Student: The target is a MerR family DNA-binding transcriptional regulator from Bacillales, possibly one domain of it: MKKDLTIKKAAAALGVHQDTVKYWEEQKLIPPARRNPGNGYRIYNIAEIREIAKSRGICANELESALAMM
The starting binder is a nanobody of 117 residues: EVQLVESGGGLVQPGGSLRLSCAASGGDSSINEMGWFRQAPGKEREFVAAIRVSDDYRAYADSVKGRFTISADNSKNTAYLQMNSLKPEDTAVYYCAKLRGGLPRDWGQGTLVTVSS

Here is the predicted structure of the unmutated complex.
Amino acid sequence: MKKDLTIKKAAAALGVHQDTVKYWEEQKLIPPARRNPGNGYRIYNIAEIREIAKSRGICANELESALAMM
Amino acid sequence: EVQLVESGGGLVQPGGSLRLSCAASGGDSSINEMGWFRQAPGKEREFVAAIRVSDDYRAYADSVKGRFTISADNSKNTAYLQMNSLKPEDTAVYYCAKLRGGLPRDWGQGTLVTVSS
Repeated sequence: MKKDLTIKKAAAALGVHQDTVKYWEEQKLIPPARRNPGNGYRIYNIAEIREIAKSRGICANELESALAMM
Repeated sequence: EVQLVESGGGLVQPGGSLRLSCAASGGDSSINEMGWFRQAPGKEREFVAAIRVSDDYRAYADSVKGRFTISADNSKNTAYLQMNSLKPEDTAVYYCAKLRGGLPRDWGQGTLVTVSS
């Protein structure tokens, strides 16, 4: 069972489009994403998504609801 | 504009039960994805439970698993939260919300639940 999420799923839980997450990374507002060694795509675990939400001021209770319903 | 109205709150002793209702009316009053949240005095609002009606998927915060049950009745545009084995730490204002992708989009005004001897 995979514990890592794609950028599309991570962005959905954060309530934004994936381009916004890329922009945040480009502007160094969030750390560079880990990359899937097989294809190079950005990957995120639950803890990383929570830290992004905290740094970007996204409500924790709303994030938890979105993650629970994935 | 959809309106969500919570009801069923009240004062109950520890170990007791309450059933909350969330009736949707107005605008898009269909209940596809609904959630319950709560806010205790001096604390931030926290997730309690959510249901997605299309696949009957239900999720709960760890603090309420096994004690609370979320359900929905589409014919009445109403969601429910059955709360059993209530504890003083369950004391809070309970809010329902209409969700999209698990994210709250519309909120009710809240109903107070007090669990006290």
Where do the two meet?

Tutor: Numbering each chain sequentially as shown, the target's site is mostly helical. One part runs from Ala12 to Leu14, with Gly15 in the loop after it. The other runs from Asn61 to Met69, ending at Met70 in a loop. On the binder, Phe37, Arg45 and Phe47 of the framework sit against Asn61, Ser65 and Ala68. CDR2 covers Ala68 and Met69, and CDR3 lies along Glu62, Ser65 and Ala66. The structures are modelled, and every verdict on binding comes from a computed score of the interface, not from an experiment.

Student: The first variant is A50S + G102N. In the starting design, the incumbent for now, Ala50 in CDR2 packs against target Met69. Gly102 in CDR3 uses its backbone to hydrogen-bond with Ser65 and Ala66. Is binding predicted to be gained or reduced?

Tutor: Reduced, by a large margin in the prediction, so the incumbent stays. The model finds no reliable placement for Ser50 or Asn102. Asn102 may be the problem, since it puts a side chain where glycine has none, but the pair can't be separated.

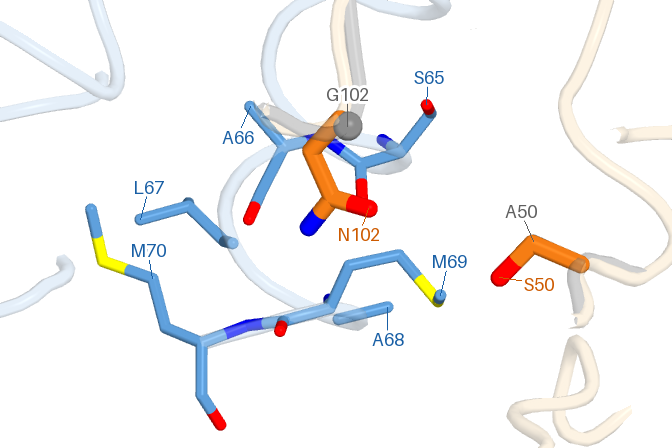
Close-up of A50S + G102N laid onto the earlier design's pose, with old side chains gray, new ones orange and target residues Ser65 to Met70 blue. These views use one predicted model apiece and draw its polar contacts as dashes; a bond that most other predictions lack is treated as absent in the text.

Student: Next, on the same incumbent, comes I51L + A59S + L103I. Ile51 only grazes Met69, Ala59 packs on Ala68, and Leu103 packs on Glu62 and Ala66. I'm wondering whether this is predicted to be a weaker binder of the target.

Tutor: Yes, a much weaker one by prediction, and it is dropped. None of the three new residues gets a dependable pose. Ser59 may contribute, being more polar than the alanine that met Ala68, though three swaps at once leave that open.

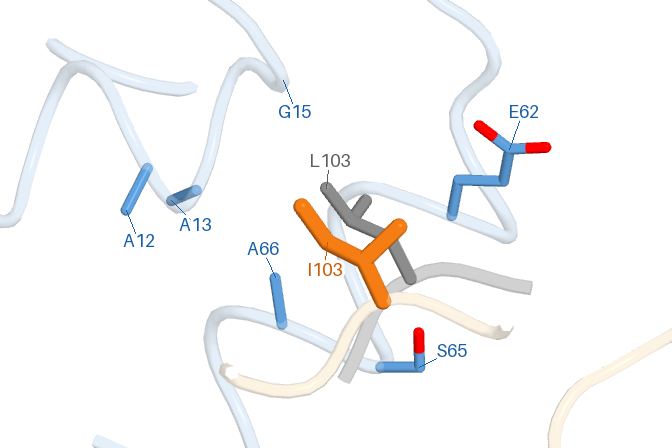
Close-up of L103I, with target residues Ala12, Ala13, Gly15, Glu62, Ser65 and Ala66.

Student: Then E33N + Y57K, still on the starting design. Glu33 in CDR1 packs on Met69. Tyr57 in CDR2 packs there too, and its side chain hydrogen-bonds to the backbone of Ala68. Is predicted binding worse or better?

Tutor: Worse, though not drastically, so the incumbent stands. Asn33 has no steady contact with the target. Lys57 still packs on Met69 but loses the hydrogen bond to Ala68, which probably matters. Elsewhere Phe47 gains contact with Glu64, while Phe37 lets go of Asn61.

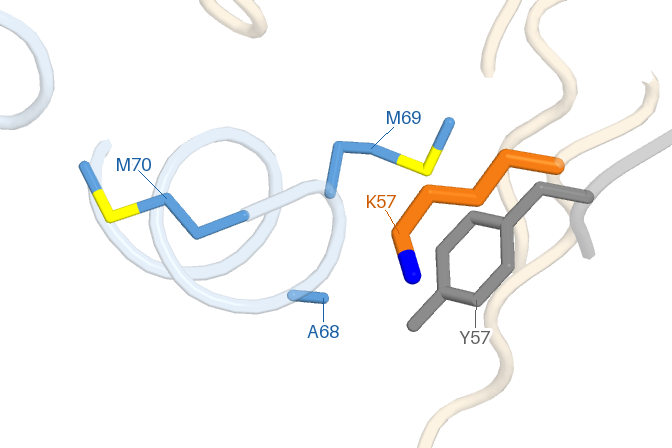
Close-up of Y57K, with target residues Ala68, Met69 and Met70.

Student: The fourth variant is E33V + G101F. Glu33 packs on Met69, and Gly101 in CDR3 comes just within reach of Ala66. Is this predicted to be favourable or unfavourable for binding?

Tutor: Unfavourable, strongly so in the prediction, and the incumbent is kept. Neither new residue is placed with any certainty. Phe101 is far bulkier than glycine and may crowd the loop, but Val33 could share the blame.

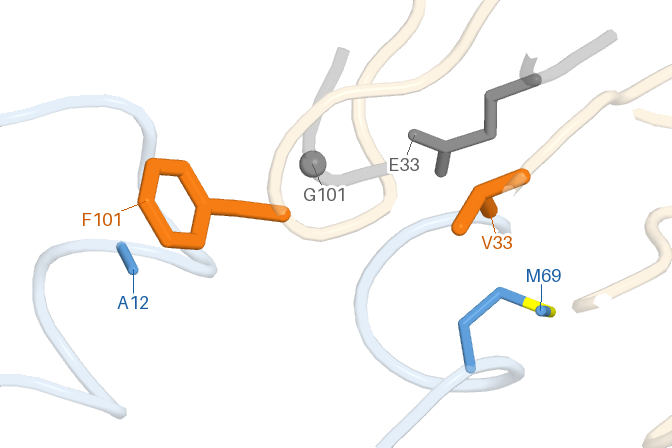
Close-up of E33V + G101F, with target residues Ala12 and Met69.

Student: Now Y57W + A59W + L103M. Tyr57 packs on Met69 and bonds to the Ala68 backbone, Ala59 packs on Ala68, and Leu103 packs on Glu62 and Ala66. If the binder carried all three, would its predicted binding get stronger?

Tutor: No, it is predicted to weaken greatly, and the starting design remains the incumbent. The modelled pose can't be trusted at any of the three positions. Trp59 looks the likeliest culprit, as a very large side chain where a small one met Ala68, but that is inference.

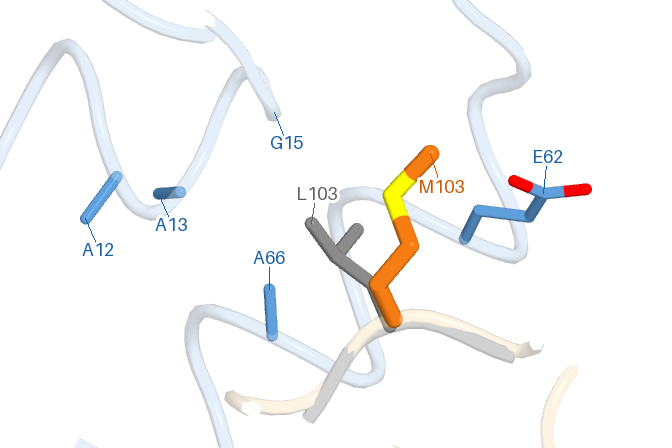
Close-up of L103M laid onto the earlier design's pose, with target residues Ala12, Ala13, Gly15, Glu62 and Ala66.

Student: The sixth is A50G + Y57H. Ala50 packs on Met69, while Tyr57 packs there and hydrogen-bonds to the backbone of Ala68. Could this pair cost the binder some of its predicted grip on the target?

Tutor: No, the grip is predicted to tighten, and this variant becomes the incumbent. His57 keeps both of tyrosine's contacts, as fits a smaller ring that is still aromatic and polar. Gly50 now only skims Met69, and Glu33 loses its packing there. The contacts don't explain the gain, nor say which swap earns it.

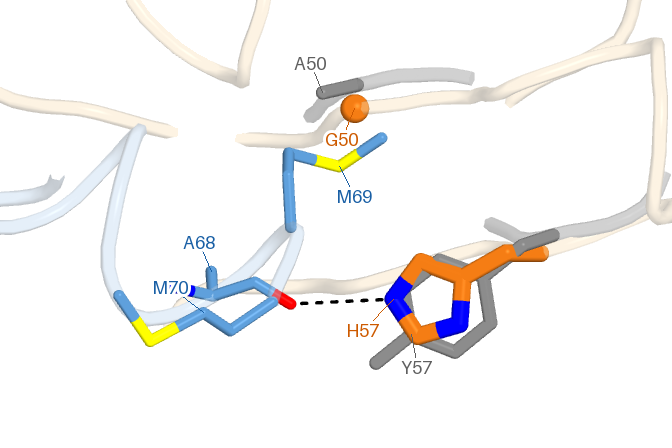
Close-up of A50G + Y57H, with target residues Ala68, Met69 and Met70.

Student: On that new incumbent, take H57D + L103G. His57 packs on Met69 and bonds to the Ala68 backbone, and Leu103 packs on Glu62 and Ala66. Is predicted binding gained or reduced?

Tutor: Reduced, and heavily, according to the prediction, so the incumbent is unchanged. Asp57 and Gly103 both lack a believable pose. Each swap removes a bulky side chain that was packing on the target, which may be why, though the two can't be told apart.

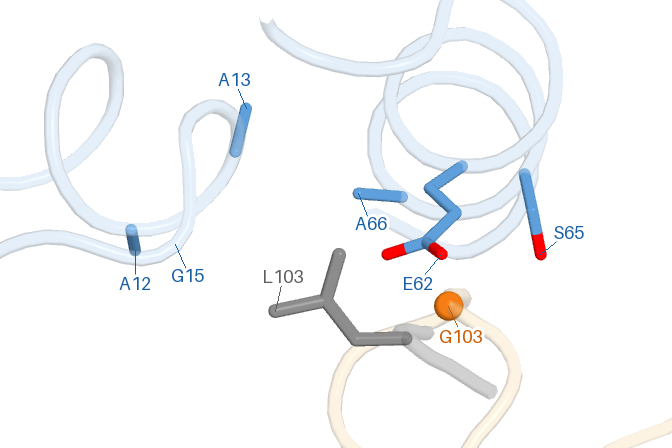
Close-up of L103G laid onto the earlier design's pose, with target residues Ala12, Ala13, Gly15, Glu62, Ser65 and Ala66.

Student: Next is E33Q + G50A + L103I. Glu33 and Gly50 each make only slight contact with Met69, and Leu103 packs on Glu62 and Ala66. Might you tell me if this is predicted to be a weaker binder?

Tutor: Not weaker, just about equivalent by prediction, so the incumbent stays. Gln33 still brushes Met69, and Ala50 packs on it again. Ile103 spreads light contact over Ala12, Ala13, Gly15, Glu62 and Ala66. Perhaps these swaps are tolerated because each stays close in size to what it replaces.

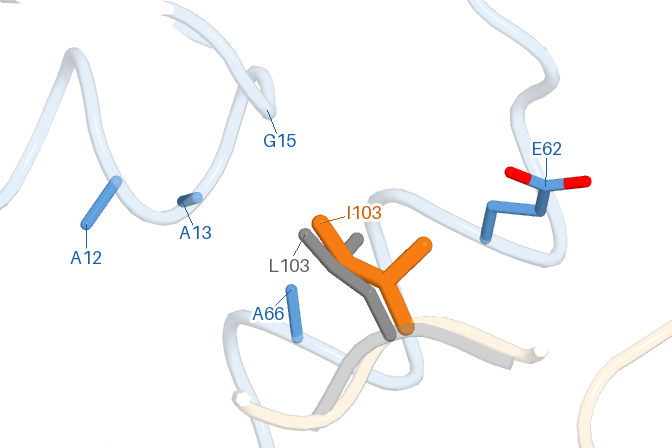
Close-up of L103I, with target residues Ala12, Ala13, Gly15, Glu62 and Ala66.

Student: Then N32D + G101R. Asn32 in CDR1 has no steady contact with the target, and Gly101 makes only a marginal one with Ala66. Is predicted binding worse or better?

Tutor: Better, by prediction, and both swaps are carried forward in the new incumbent. Yet the contacts hardly move: Asp32 still has none that is steady, and Arg101 touches Ala66 no more firmly than glycine did. They don't explain the gain.

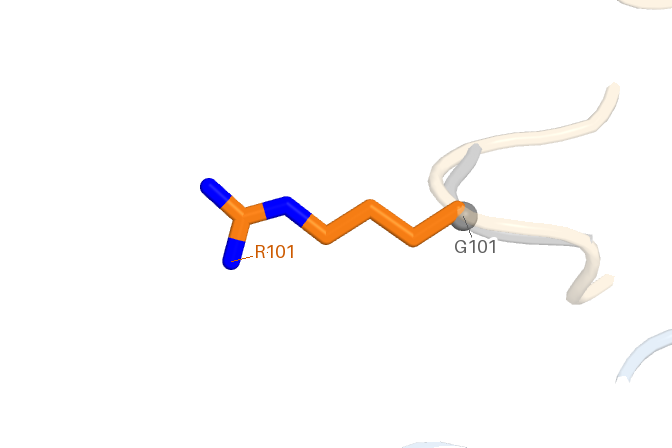
Close-up of G101R, with no target residue close enough to be drawn.

Student: On top of those comes I31V + I51V + L103H. Ile31 has no steady contact, Ile51 barely meets Met69, and Leu103 packs on Glu62 and Ala66. Is the trio predicted to be favourable or unfavourable?

Tutor: Favourable in the prediction, and it takes over as the incumbent. Val31 and Val51 behave much like the isoleucines they replace. His103 still packs on Ala66, gives up Glu62, and its side chain gains a hydrogen bond to the backbone of Ala12. Leucine's side chain can't form such a bond, so His103 is a plausible source of the gain, though not an isolated one.

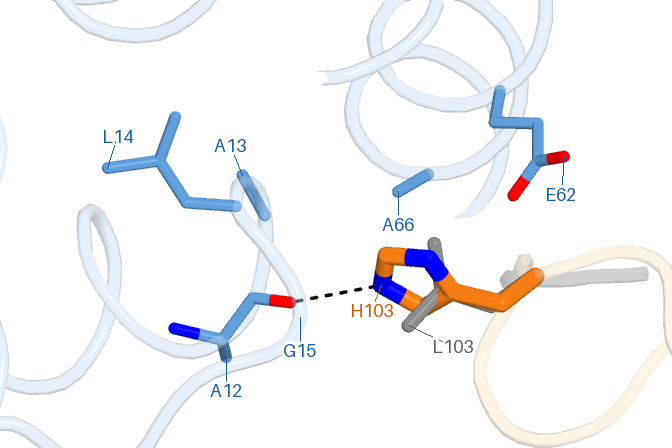
Close-up of L103H, with target residues Ala12, Ala13, Leu14, Gly15, Glu62 and Ala66.

Student: Now G50L + R52H + G102I. Gly50 lightly touches Met69, Arg52's side chain hydrogen-bonds to the Met69 backbone, and Gly102 makes its backbone bonds to Ser65 and Ala66. If the binder carried these, would its predicted binding get stronger?

Tutor: No, the prediction is a steep drop, and the incumbent holds. All three new residues are left without a settled position. Leu50 and Ile102 both put bulk where glycine had none, which may disturb the fit, but His52 is not cleared.

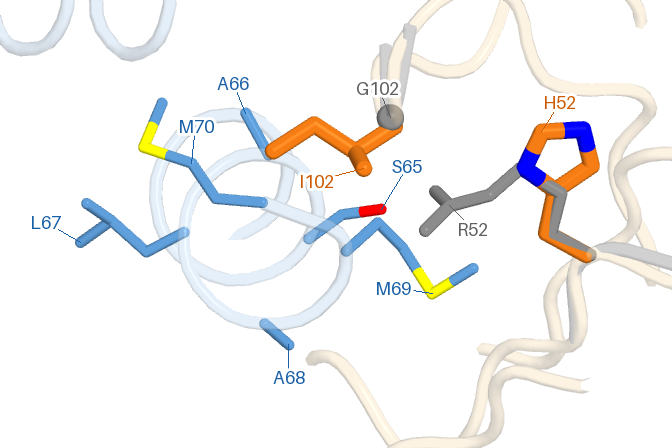
Close-up of R52H + G102I laid onto the earlier design's pose, with target residues Ser65 to Met70.

Student: The next variant is H103F + P104N. His103 bonds to the Ala12 backbone and packs on Ala66, while Pro104 packs on Glu62. Could this cost the binder some of its predicted grip?

Tutor: Yes, the grip is predicted to loosen a great deal, and the variant is set aside. Neither Phe103 nor Asn104 has a pose worth reading. Phenylalanine keeps an aromatic ring but can't hydrogen-bond through it as histidine does, a likely handicap, with Asn104 as a second suspect.

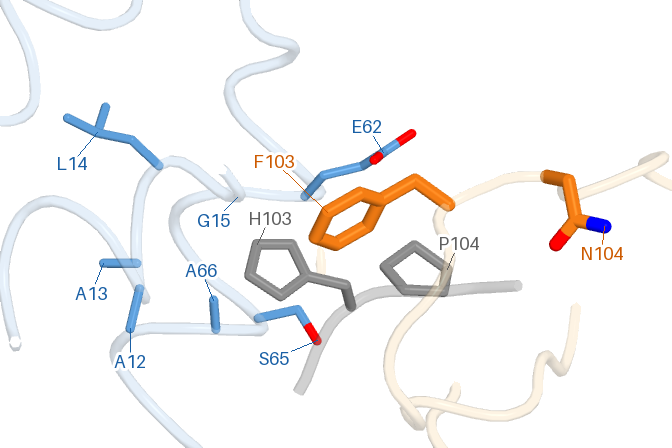
Close-up of H103F + P104N laid onto the earlier design's pose, with target residues Ala12 to Gly15, Glu62, Ser65 and Ala66.

Student: Then R52Y + A59Y + L99A. Arg52 bonds to the Met69 backbone, Ala59 packs on Ala68, and Leu99 in CDR3 has faint contact with Ser65 and Met69. Is predicted binding gained or reduced?

Tutor: Reduced, again by a wide margin in the prediction, so the incumbent remains. The model is unsure of all three replacements. Tyr59 is another large ring in place of a small alanine, which may not fit against Ala68, but the other two swaps could matter as much.

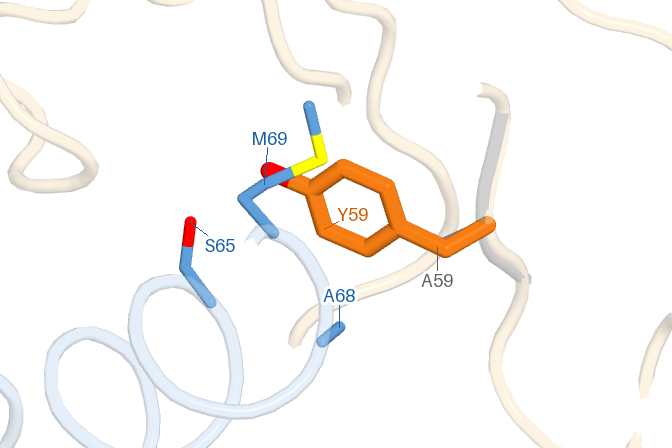
Close-up of A59Y laid onto the earlier design's pose, with target residues Ser65, Ala68 and Met69.

Student: The next is L99Y + H103L. Leu99 grazes Ser65 and Met69, and His103 packs on Ala66 and bonds to the Ala12 backbone. I'd like to know whether this is predicted to be a weaker binder.

Tutor: Yes, far weaker by prediction, and the incumbent stays. No trustworthy pose emerges for Tyr99 or Leu103. Leu103 gives up the side-chain hydrogen bond, but earlier incumbents carried leucine there, so the larger Tyr99 may account for much of the fall.

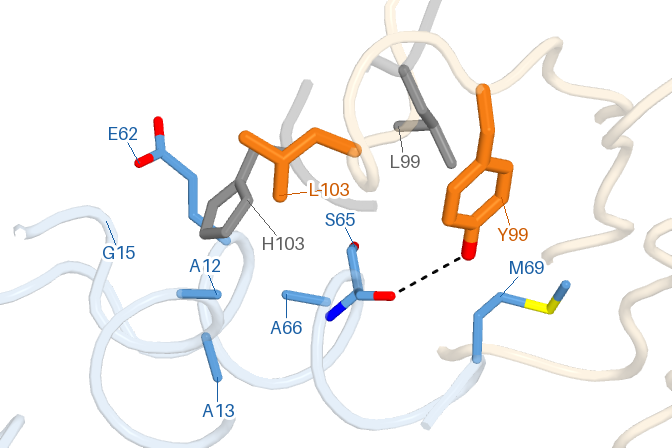
Close-up of L99Y + H103L, with target residues Ala12, Ala13, Gly15, Glu62, Ser65, Ala66 and Met69.

Student: Now G50V + G102N. Gly50 touches Met69 only lightly, and Gly102 holds Ser65 and Ala66 through its backbone. Is predicted binding worse or better?

Tutor: Worse, and severely so in the prediction, so nothing is carried forward. Val50 and Asn102 both lack a convincing placement. Each adds a side chain where glycine had none, and that extra size may upset a close fit.

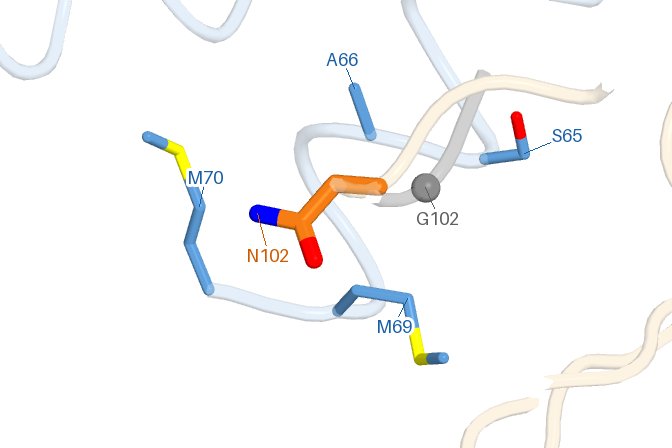
Close-up of G102N, with target residues Ser65, Ala66, Met69 and Met70.

Student: Then G50D + H103F + P104L. Gly50 is just in touch with Met69, His103 reaches Ala12 and Ala66, and Pro104 packs on Glu62. Is this predicted to be favourable or unfavourable?

Tutor: Unfavourable, with a large predicted loss, and the incumbent is retained. None of the three can be positioned with confidence. Asp50 would place a negative charge near the nonpolar side chain of Met69, one possible cause among three.

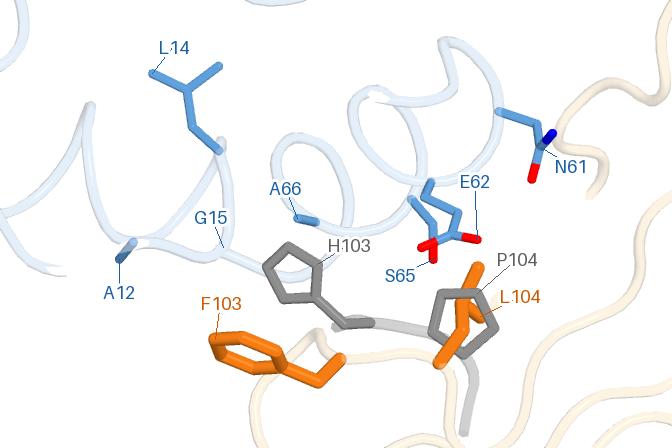
Close-up of H103F + P104L laid onto the earlier design's pose, with target residues Ala12, Leu14, Gly15, Asn61, Glu62, Ser65 and Ala66.

Student: Next comes E33P + H57K. Glu33 barely reaches Met69, while His57 packs on it and hydrogen-bonds to the Ala68 backbone. If the binder carried both, would its predicted binding get stronger?

Tutor: No, it is predicted to weaken, though less sharply than in the last few variants, and the incumbent stands. Pro33 has no steady contact. Lys57 packs on Met69 without the bond to Ala68, a probable cost. His103 shifts its hydrogen bond from Ala12 to Ala13 and packs there, and Leu99 now packs on Met69, but these gains don't make up the difference.

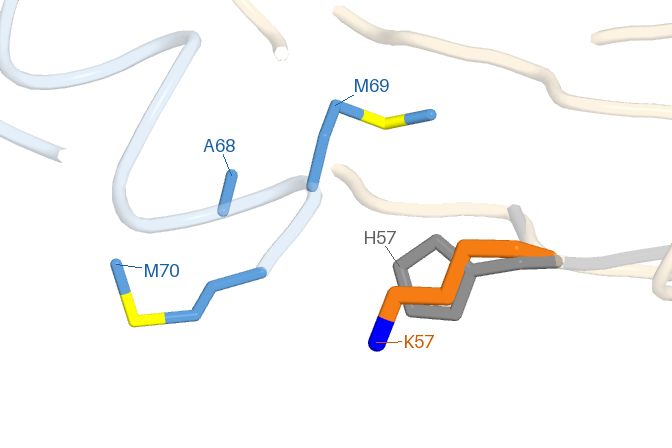
Close-up of H57K, with target residues Ala68, Met69 and Met70.

Student: And G50A + R101G? Gly50 and Arg101 make only slight contacts, with Met69 and Ala66 respectively. Could the pair cost the binder some of its predicted grip?

Tutor: Yes, the grip is predicted to loosen, and the incumbent is kept. Ala50 packs on Met69, Gly101 still only touches Ala66, and His103 adds a hydrogen bond to the Ala13 backbone. On contacts alone this looks no poorer, so they don't explain the loss.

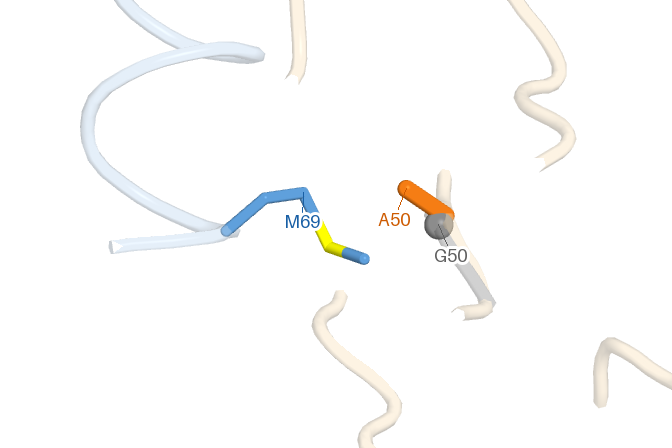
Close-up of G50A, with target residue Met69.

Student: So which design ends up best?

Tutor: The one that brought in I31V + I51V + L103H, which also carries A50G, Y57H, N32D and G101R. It is predicted to bind far better than the starting design, and its modelled interface is confident.
The final sequence: EVQLVESGGGLVQPGGSLRLSCAASGGDSSVDEMGWFRQAPGKEREFVAGVRVSDDHRAYADSVKGRFTISADNSKNTAYLQMNSLKPEDTAVYYCAKLRRGHPRDWGQGTLVTVSS

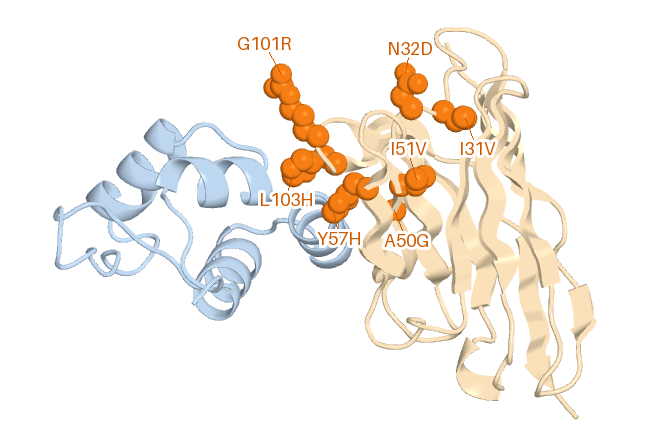
The whole final complex, target pale blue and binder pale orange, with the side chains that differ from the start as orange spheres.

Student: What does this target want from a binder?

Tutor: The predictions favor a close fit along the helix from Asn61 to Met69, plus a reach across to Ala12. At 57, they favor an aromatic side chain that can also hydrogen-bond to the Ala68 backbone: histidine or tyrosine. Lysine loses that bond, and both variants carrying it fall. At 103, histidine serves best, bonding to the Ala12 backbone; leucine and isoleucine are workable, while phenylalanine, methionine and glycine appear only in variants that fail badly.

Student: And the tighter spots?

Tutor: Keep glycine at 102, where the backbone holds Ser65 and Ala66; every variant that replaces it drops far. Keep 50 very small, glycine or alanine, and keep alanine at 59, against Ala68. Arg52, Leu99 and Pro104 are also best left alone, since every variant that changes them does much worse. At 33, glutamate or glutamine is the safer choice. Arginine at 101 is favored, though the contacts don't show why. Phe37, Arg45 and Phe47 carry the framework's share and were never varied. Most swaps came in groups, so treat each single-position lesson as a lead to test alone.